# Nanobody replacements against an HNH domain-containing protein

The target is an HNH domain-containing protein, possibly one domain of a longer chain.

Target sequence: MTERQCRIEVLRRSGGLCERCGIGGGLSMHHRKKRSQGGPWSLDNIVHVCGHGTVGCHGWIEHNPNAAHSEGYHVRPWEEPASIPIYQHHLGKFTHMNLLGAEYHRDVDLRDPWSGN

Its site combines a helix bearing Arg4, Arg7, Ile8, Leu11 and Arg12, glycine-rich loops, and strands carrying Leu27 and His48.

Starting nanobody, numbered sequentially like the target: EVQLVESGGGLVQPGGSLRLSCAASGFTSKNYVDSWVRQAPGKGLEWIGRINDESDTAYNPSLKSLVTISRDNSKNTLYLQMNSLRAEDTATYYCARTVLASDDDYGEDAIDKSYWGQGTTVTVSS

In silico complex, binder last:
């Protein structure tokens, strides 16, 4: 998908709330797998997070690479974003992004998209 | 400039129904998502649901049977219908609109900005 298409769908998924902490306010798009490492504009690779490279959750991700990897906000070049969940602090659980993207336009439990896990 | 104004709050008896409104003005972008969020006294924010620019909705599963989000584009107004209200539904209710950055603003400065109303208070009390 194009960058523009991805931004629209990510906004629809996030509902305008940070996907890591659940607050509103200025949000940016973060590549879990870096663009330089082949990370695409896709619903499994892009997360909508508050702040930017020095501020908010986005700033935290950039300044804490090992912890961010543990929470799924950084993905290594050999890893698949769809297979690695993110930790959503406002929900207290790990969530796979591919289900969030696939289910964004459906009426499902956003607090437990992995029911039975 | 841009503004969101909630209205329709007030005192309601348990079991009652209430419709909140959120009037939007000054927005020029067509790429946005609207949300309802509430905050009970002494508690954190609770997401109720959202409606996108194509009128697709999603809801907090714990509230889904009690709420309906709709929009009237001719009035640029977002609605929250609440039914079977309980004392725990006492809260300040906020609407929010998140707007995609314009194509000219993409890159490191691309911020999708959220705008919040001042809130409207709902009290459910016998």
């Amino acid at each position: 998908m194009t960058e523009r298409q991805c931004r629209i769908e990510v906004l629809r998924r996030s509902g305008g709330l940070c996907e890591r902490c659940g607050i509103g306010g200025g949000l940016s798009m973060h590549h879990r797998k870096k663009r330089s490492q082949g990370g695409p504009w896709s619903l499994d690779n892009i997360v909508h997070v508050c702040g930017h490279g020095t501020v908010g959750c986005h700033g935290w991700i950039e300044h804490n690479p090992n912890a961010a990897h543990s929470e799924g906000y950084h993905v290594r070049p050999w890893e698949e974003p769809a297979s690695i969940p993110i930790y959503q602090h406002h929900l207290g659980k790990f969530t796979h992004m591919n289900l969030l993207g696939a289910e964004y336009h459906r009426d499902v439990d956003l607090r437990d998209p992995w029911s039975g896990n | 400039e841009v503004q969101l104004v909630e209205s329709g709050g007030g005192l309601v008896q348990p079991g009652g129904s209430l419709r909140l409104s959120c009037a939007a003005s000054g927005f020029t972008s067509k790429n946005y998502v609207d949300s309802w969020v509430r905050q009970a006294p002494g508690k954190g924010l609770e997401w109720i649901g959202r409606i996108n620019d194509e009128s697709d909705t999603a809801y907090n599963p714990s509230l889904k049977s009690l709420v309906t989000i709709s929009r009237d584009n001719s009035k640029n107004t977002l609605y929250l219908q609440m039914n079977s209200l309980r004392a725990e539904d006492t809260a300040t209710y906020y609407c929010a609109r998140t707007v995609l950055a314009s194509d000219d603003d993409y890159g490191e400065d691309a911020i999708d900005k959220s705008y919040w109303g001042q809130g409207t208070t709902v009290t459910v009390s016998s």

All structures and outcomes here are a model's predictions, not laboratory measurements. Each step is compared with the parent, the best design so far.

## Step 1

What does Asn52Phe in CDR2 do?

Result: Predicted binding is much weaker. Asn52 rests against target Arg12, whereas the variant has no reliable pose. A rigid, nonpolar ring may suit this charged spot poorly.

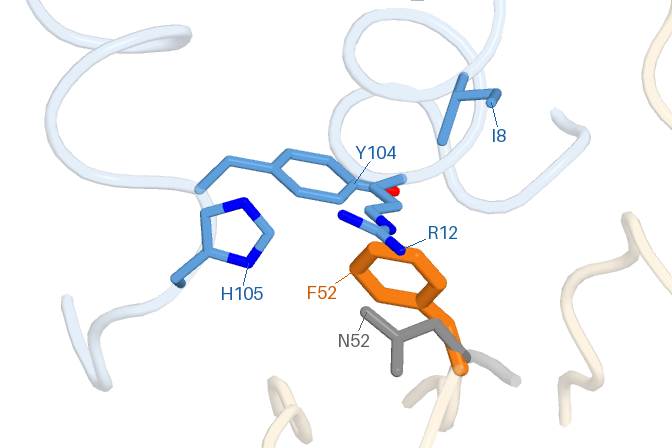
Asn52Phe overlaid on the parent's pose, old side chain gray and new orange, with target Ile8, Arg12, Tyr104 and His105 blue. In every panel, a dashed line is a polar contact in that particular model; only those that persist from model to model count as bonds in the text.

## Step 2

How does Asp112Gly in CDR3 fare?

Result: Binding is far less likely, by the model. Asp112 hydrogen-bonds to target His48 and pairs backbones with Leu27. Glycine lacks a side chain and may loosen that backbone; no dependable pose emerges.

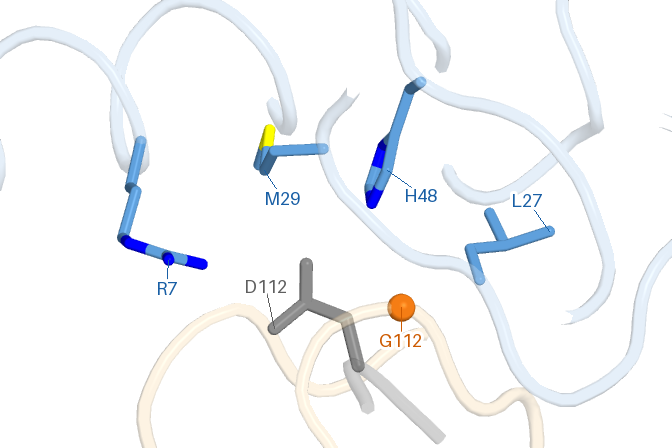
Asp112Gly overlaid on the parent's pose, near target Leu27 and His48.

## Step 3

What follows from Ile111Gly in CDR3?

Result: Predicted binding is far weaker. Ile111 lies against target Gly26 and His52. The model cannot place the variant confidently, plausibly because glycine removes that packing surface.

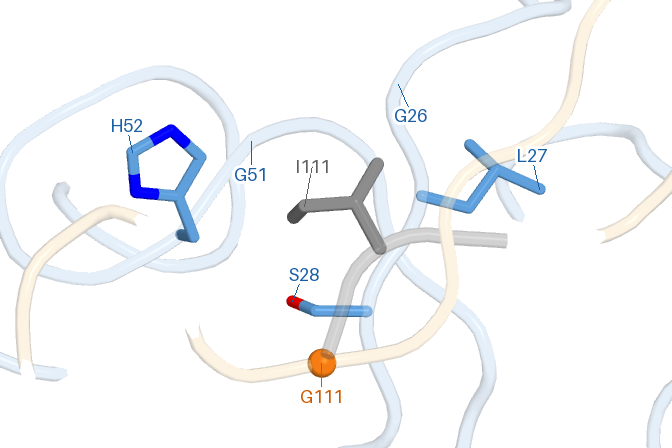
Ile111Gly beside target Gly26 and His52.

## Step 4

What is the effect of Ser114Leu in CDR3?

Result: The model finds binding much less likely. Ser114 hydrogen-bonds to the backbone of target Gly25. Leucine has no hydroxyl and may crowd this loop, though the variant's pose is uncertain.

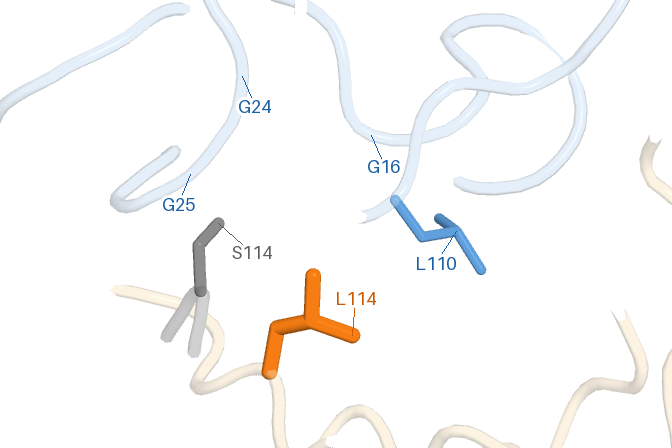
Ser114Leu near target Gly16, Gly24 and Gly25.

## Step 5

How do Asp56Leu in CDR2 and Asp112Gly in CDR3 fare together?

Result: Predicted binding is much weaker, with no trustworthy pose. Asp56 only grazes target His105, while Asp112 holds Leu27 and His48. Asp112Gly is already very costly alone, so the leucine's effect is unknown.

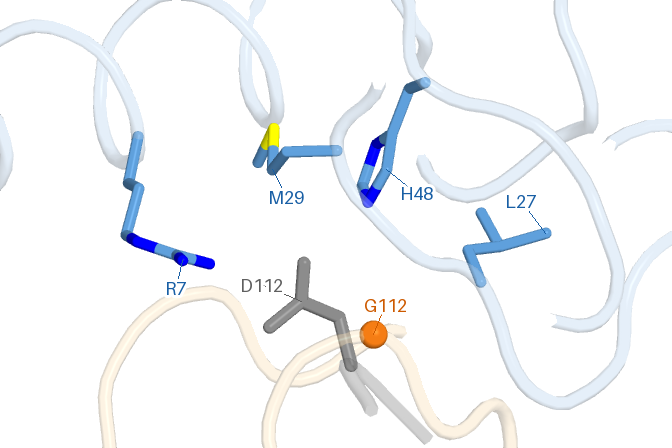
Asp112Gly superimposed on the parent's pose, beside target Leu27 and His48.

## Step 6

What happens with Leu100Phe in CDR3?

Result: The variant is far less likely to bind, by the model. Leu100 nestles against Arg7, Ile8 and Leu11 on the target helix. Phenylalanine is also hydrophobic but yields no reliable pose, suggesting that shape matters.

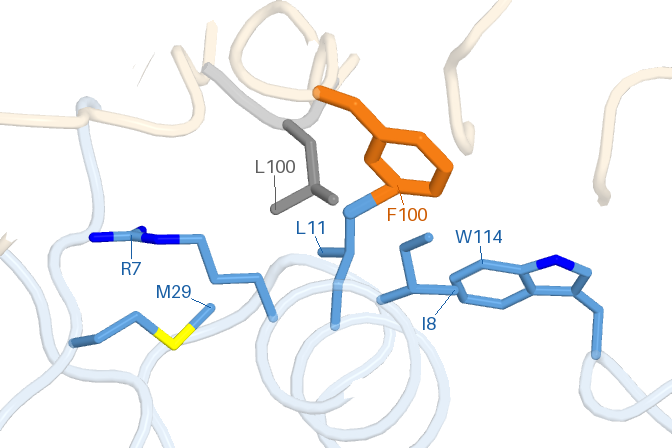
Leu100Phe with target Arg7, Ile8 and Leu11.

## Step 7

What does the CDR3 charge reversal Asp112Lys do?

Result: Modelled binding is much weaker, and the pose is unresolved. Aspartate can accept a hydrogen bond from target His48. The longer, positive lysine cannot, and nearby target Arg7 may repel it.

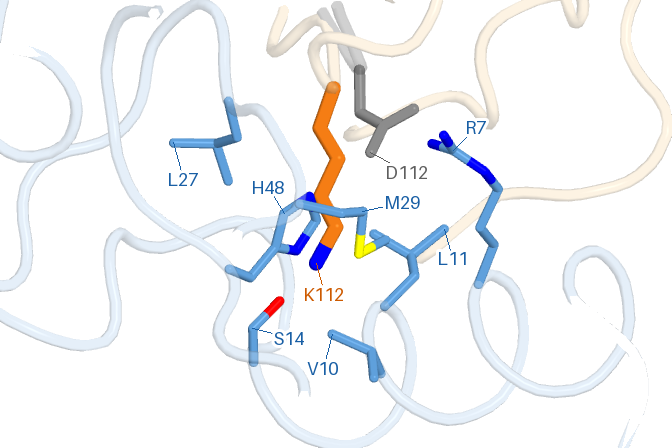
Asp112Lys overlaid on the parent's pose, near target Arg7, Leu27 and His48.

## Step 8

How does Ser114Thr in CDR3 compare with the parent?

Result: Predicted binding is weaker. Threonine loses serine's hydrogen bond to target Gly25 and only brushes Gly16 and Gly25. The pose shifts, costing binder Ser35 its hydrogen bond to target Gly15 and binder Trp47 its contact with target Leu17. The added methyl group probably fits poorly.

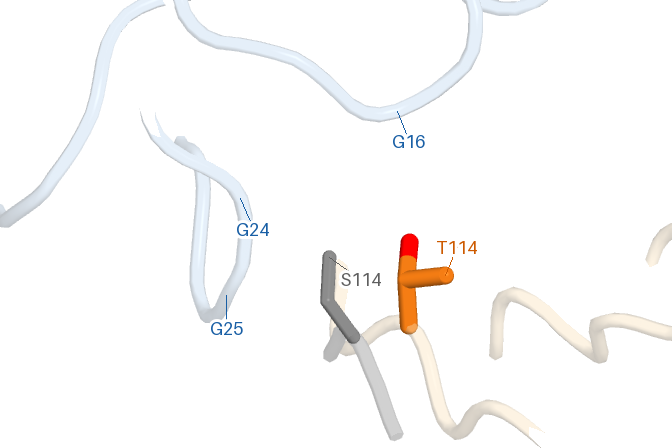
Ser114Thr beside target Gly16, Gly24 and Gly25.

## Step 9

What comes of pairing Ile111Val and Ser114Gly in CDR3?

Result: Binding becomes far less likely, by the model, with no settled pose. Valine shortens the side chain that meets target Gly26 and His52, and glycine removes the hydroxyl facing Gly25. Either or both could be responsible.

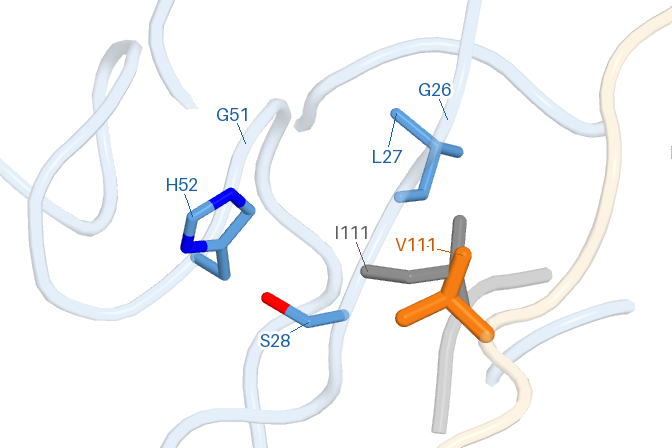
Ile111Val overlaid on the parent's pose, near target Gly26 and His52.

## Step 10

What about Tyr106Thr with Asp112Phe, both in CDR3?

Result: Predicted binding is far weaker, and placement is uncertain. The pair removes a ring lying against target Arg7 and the carboxylate that engages His48. This step cannot separate their effects.

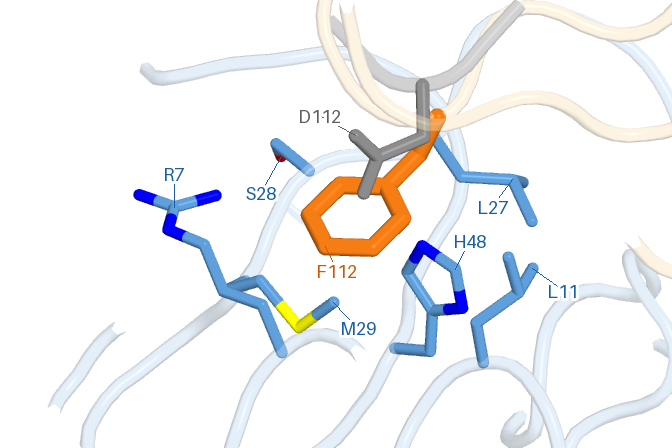
Asp112Phe superimposed on the parent's pose, with target Arg7, Leu27 and His48.

## Step 11

How does Ile111Trp in CDR3 fare?

Result: The model rates binding much less likely and offers no dependable pose. Tryptophan may be too bulky for isoleucine's place against target Gly26 and His52. Together with step 3, this suggests a need for intermediate size.

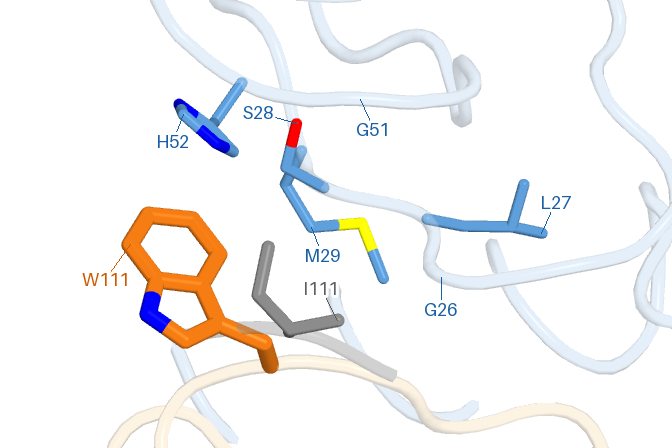
Ile111Trp overlaid on the parent's pose, beside target Gly26 and His52.

## Step 12

What does Asp112Phe in CDR3 do alone?

Result: Predicted binding is much weaker even with binder Tyr106 intact. No reliable pose appears, perhaps because a nonpolar ring cannot reproduce aspartate's hydrogen bond to target His48.

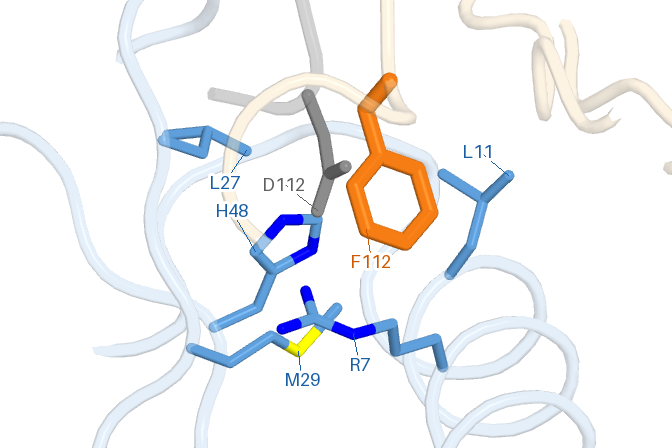
Asp112Phe near target Leu27, Met29 and His48.

## Step 13

What follows from Asp53Gly in CDR2?

Result: Predicted binding is stronger, and this variant becomes the parent. Asp53 forms a salt bridge with target Arg12, whereas glycine makes no consistent contact. The pose shifts, and binder Glu54 also loses its bridge to Arg12. These losses do not explain the gain, although glycine's flexibility may let the loop settle more comfortably.

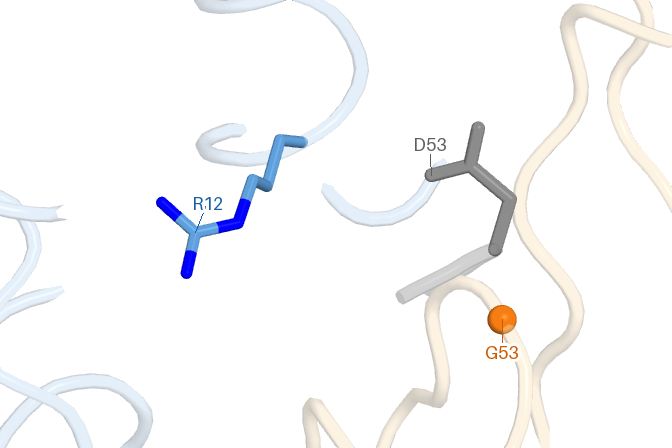
Asp53Gly beside target Arg12.

## Step 14

What is the effect of Asp56Gln in CDR2?

Result: The variant is far less likely to bind, by the model. In the new parent, Asp56 forms a salt bridge with target Arg12. Neutral glutamine leaves the pose uncertain, suggesting that the charge contributes.

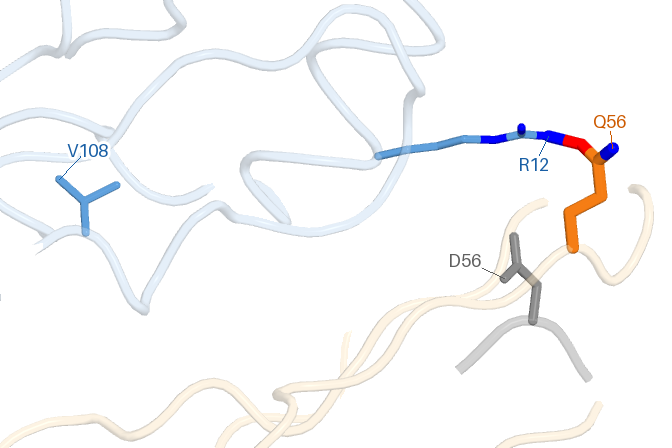
Asp56Gln near target Arg12 and Val108.

## Step 15

How does Asp112Leu in CDR3 fare?

Result: Computed binding is much weaker, with no convincing placement. Leucine branches like aspartate but cannot form its side-chain hydrogen bond to target His48, so similar shape seems insufficient.

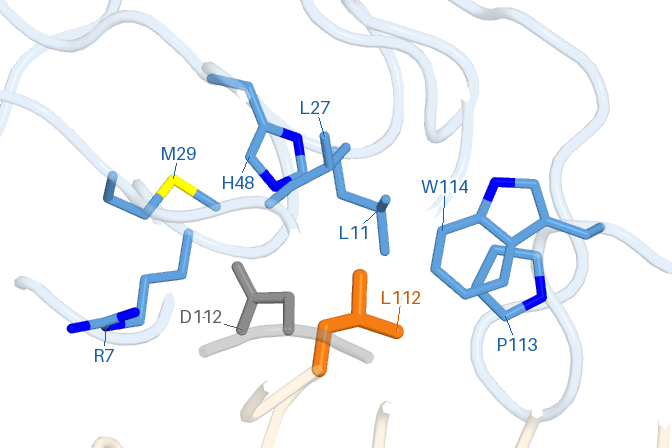
Asp112Leu with target Leu27, Met29 and His48.

## Step 16

What happens when Tyr32Phe in CDR1 accompanies Asp56Trp in CDR2?

Result: Predicted binding is weaker. Either ring at position 32 only skims target Leu11. Trp56 trades the salt bridge with target Arg12 for packing against the target's Arg106 and Asp112, and the pose shifts. That packing might explain a smaller loss than with glutamine, but neither replacement is tested alone.

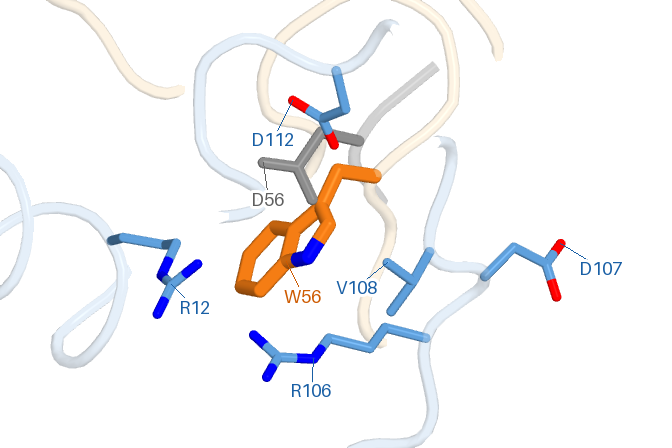
Asp56Trp among target Arg12, Arg106 and Asp112.

## Step 17

What do Asn31Ile in CDR1 and Asn52Arg in CDR2 do together?

Result: Binding is more likely, by the model, and both replacements are kept. Asn31 only grazes target Arg4, Ile8 and Leu11, whereas Ile31 makes hydrophobic contact with Ile8. Asn52 hardly reaches target Arg12 in this parent; Arg52 lies against it, despite their like charges, and forms a salt bridge with target Glu9.

Elsewhere, binder Pro61 gains contact with target Tyr104, and binder Leu100 leaves target Ile8. Unlike phenylalanine in step 1, arginine offers flexibility and a charge that complements Glu9, but neither replacement can take sole credit.

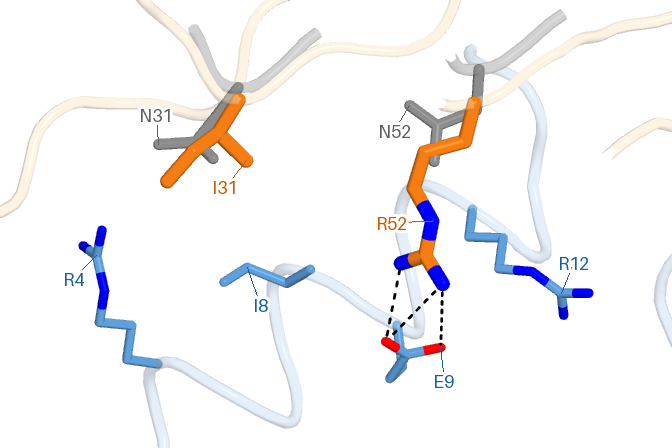
Asn52Arg and Asn31Ile with target Arg4, Ile8, Glu9 and Arg12.

## What the predictions favor

The best design carries Asn31Ile, Asn52Arg and Asp53Gly. Its interface is confidently modelled, and its predicted binding is much stronger than the starting nanobody's.

Final sequence: EVQLVESGGGLVQPGGSLRLSCAASGFTSKIYVDSWVRQAPGKGLEWIGRIRGESDTAYNPSLKSLVTISRDNSKNTLYLQMNSLRAEDTATYYCARTVLASDDDYGEDAIDKSYWGQGTTVTVSS

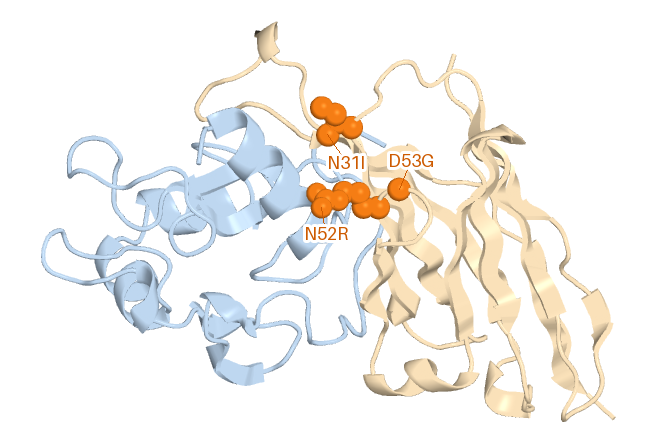
The final complex, target pale blue and binder pale orange, with side chains that differ from the start as orange spheres.

In CDR3, the predictions favor a close fit: aliphatic Leu100 on the target helix, medium-sized Ile111 against target Gly26 and His52, hydrogen-bonding Asp112 at target Leu27 and His48, and small, polar Ser114 at target Gly25. They disfavor added bulk at all four positions, glycine at 111 or 112, and positive charge at 112.

CDR1 and CDR2 appear more adaptable. Along the target helix, the predictions favor flexible Gly53, acidic Asp56 facing target Arg12, and the combination of hydrophobic Ile31 on target Ile8 with positive Arg52 reaching target Glu9. They argue against phenylalanine at binder position 52 and, once Gly53 is present, against removing the charge at 56.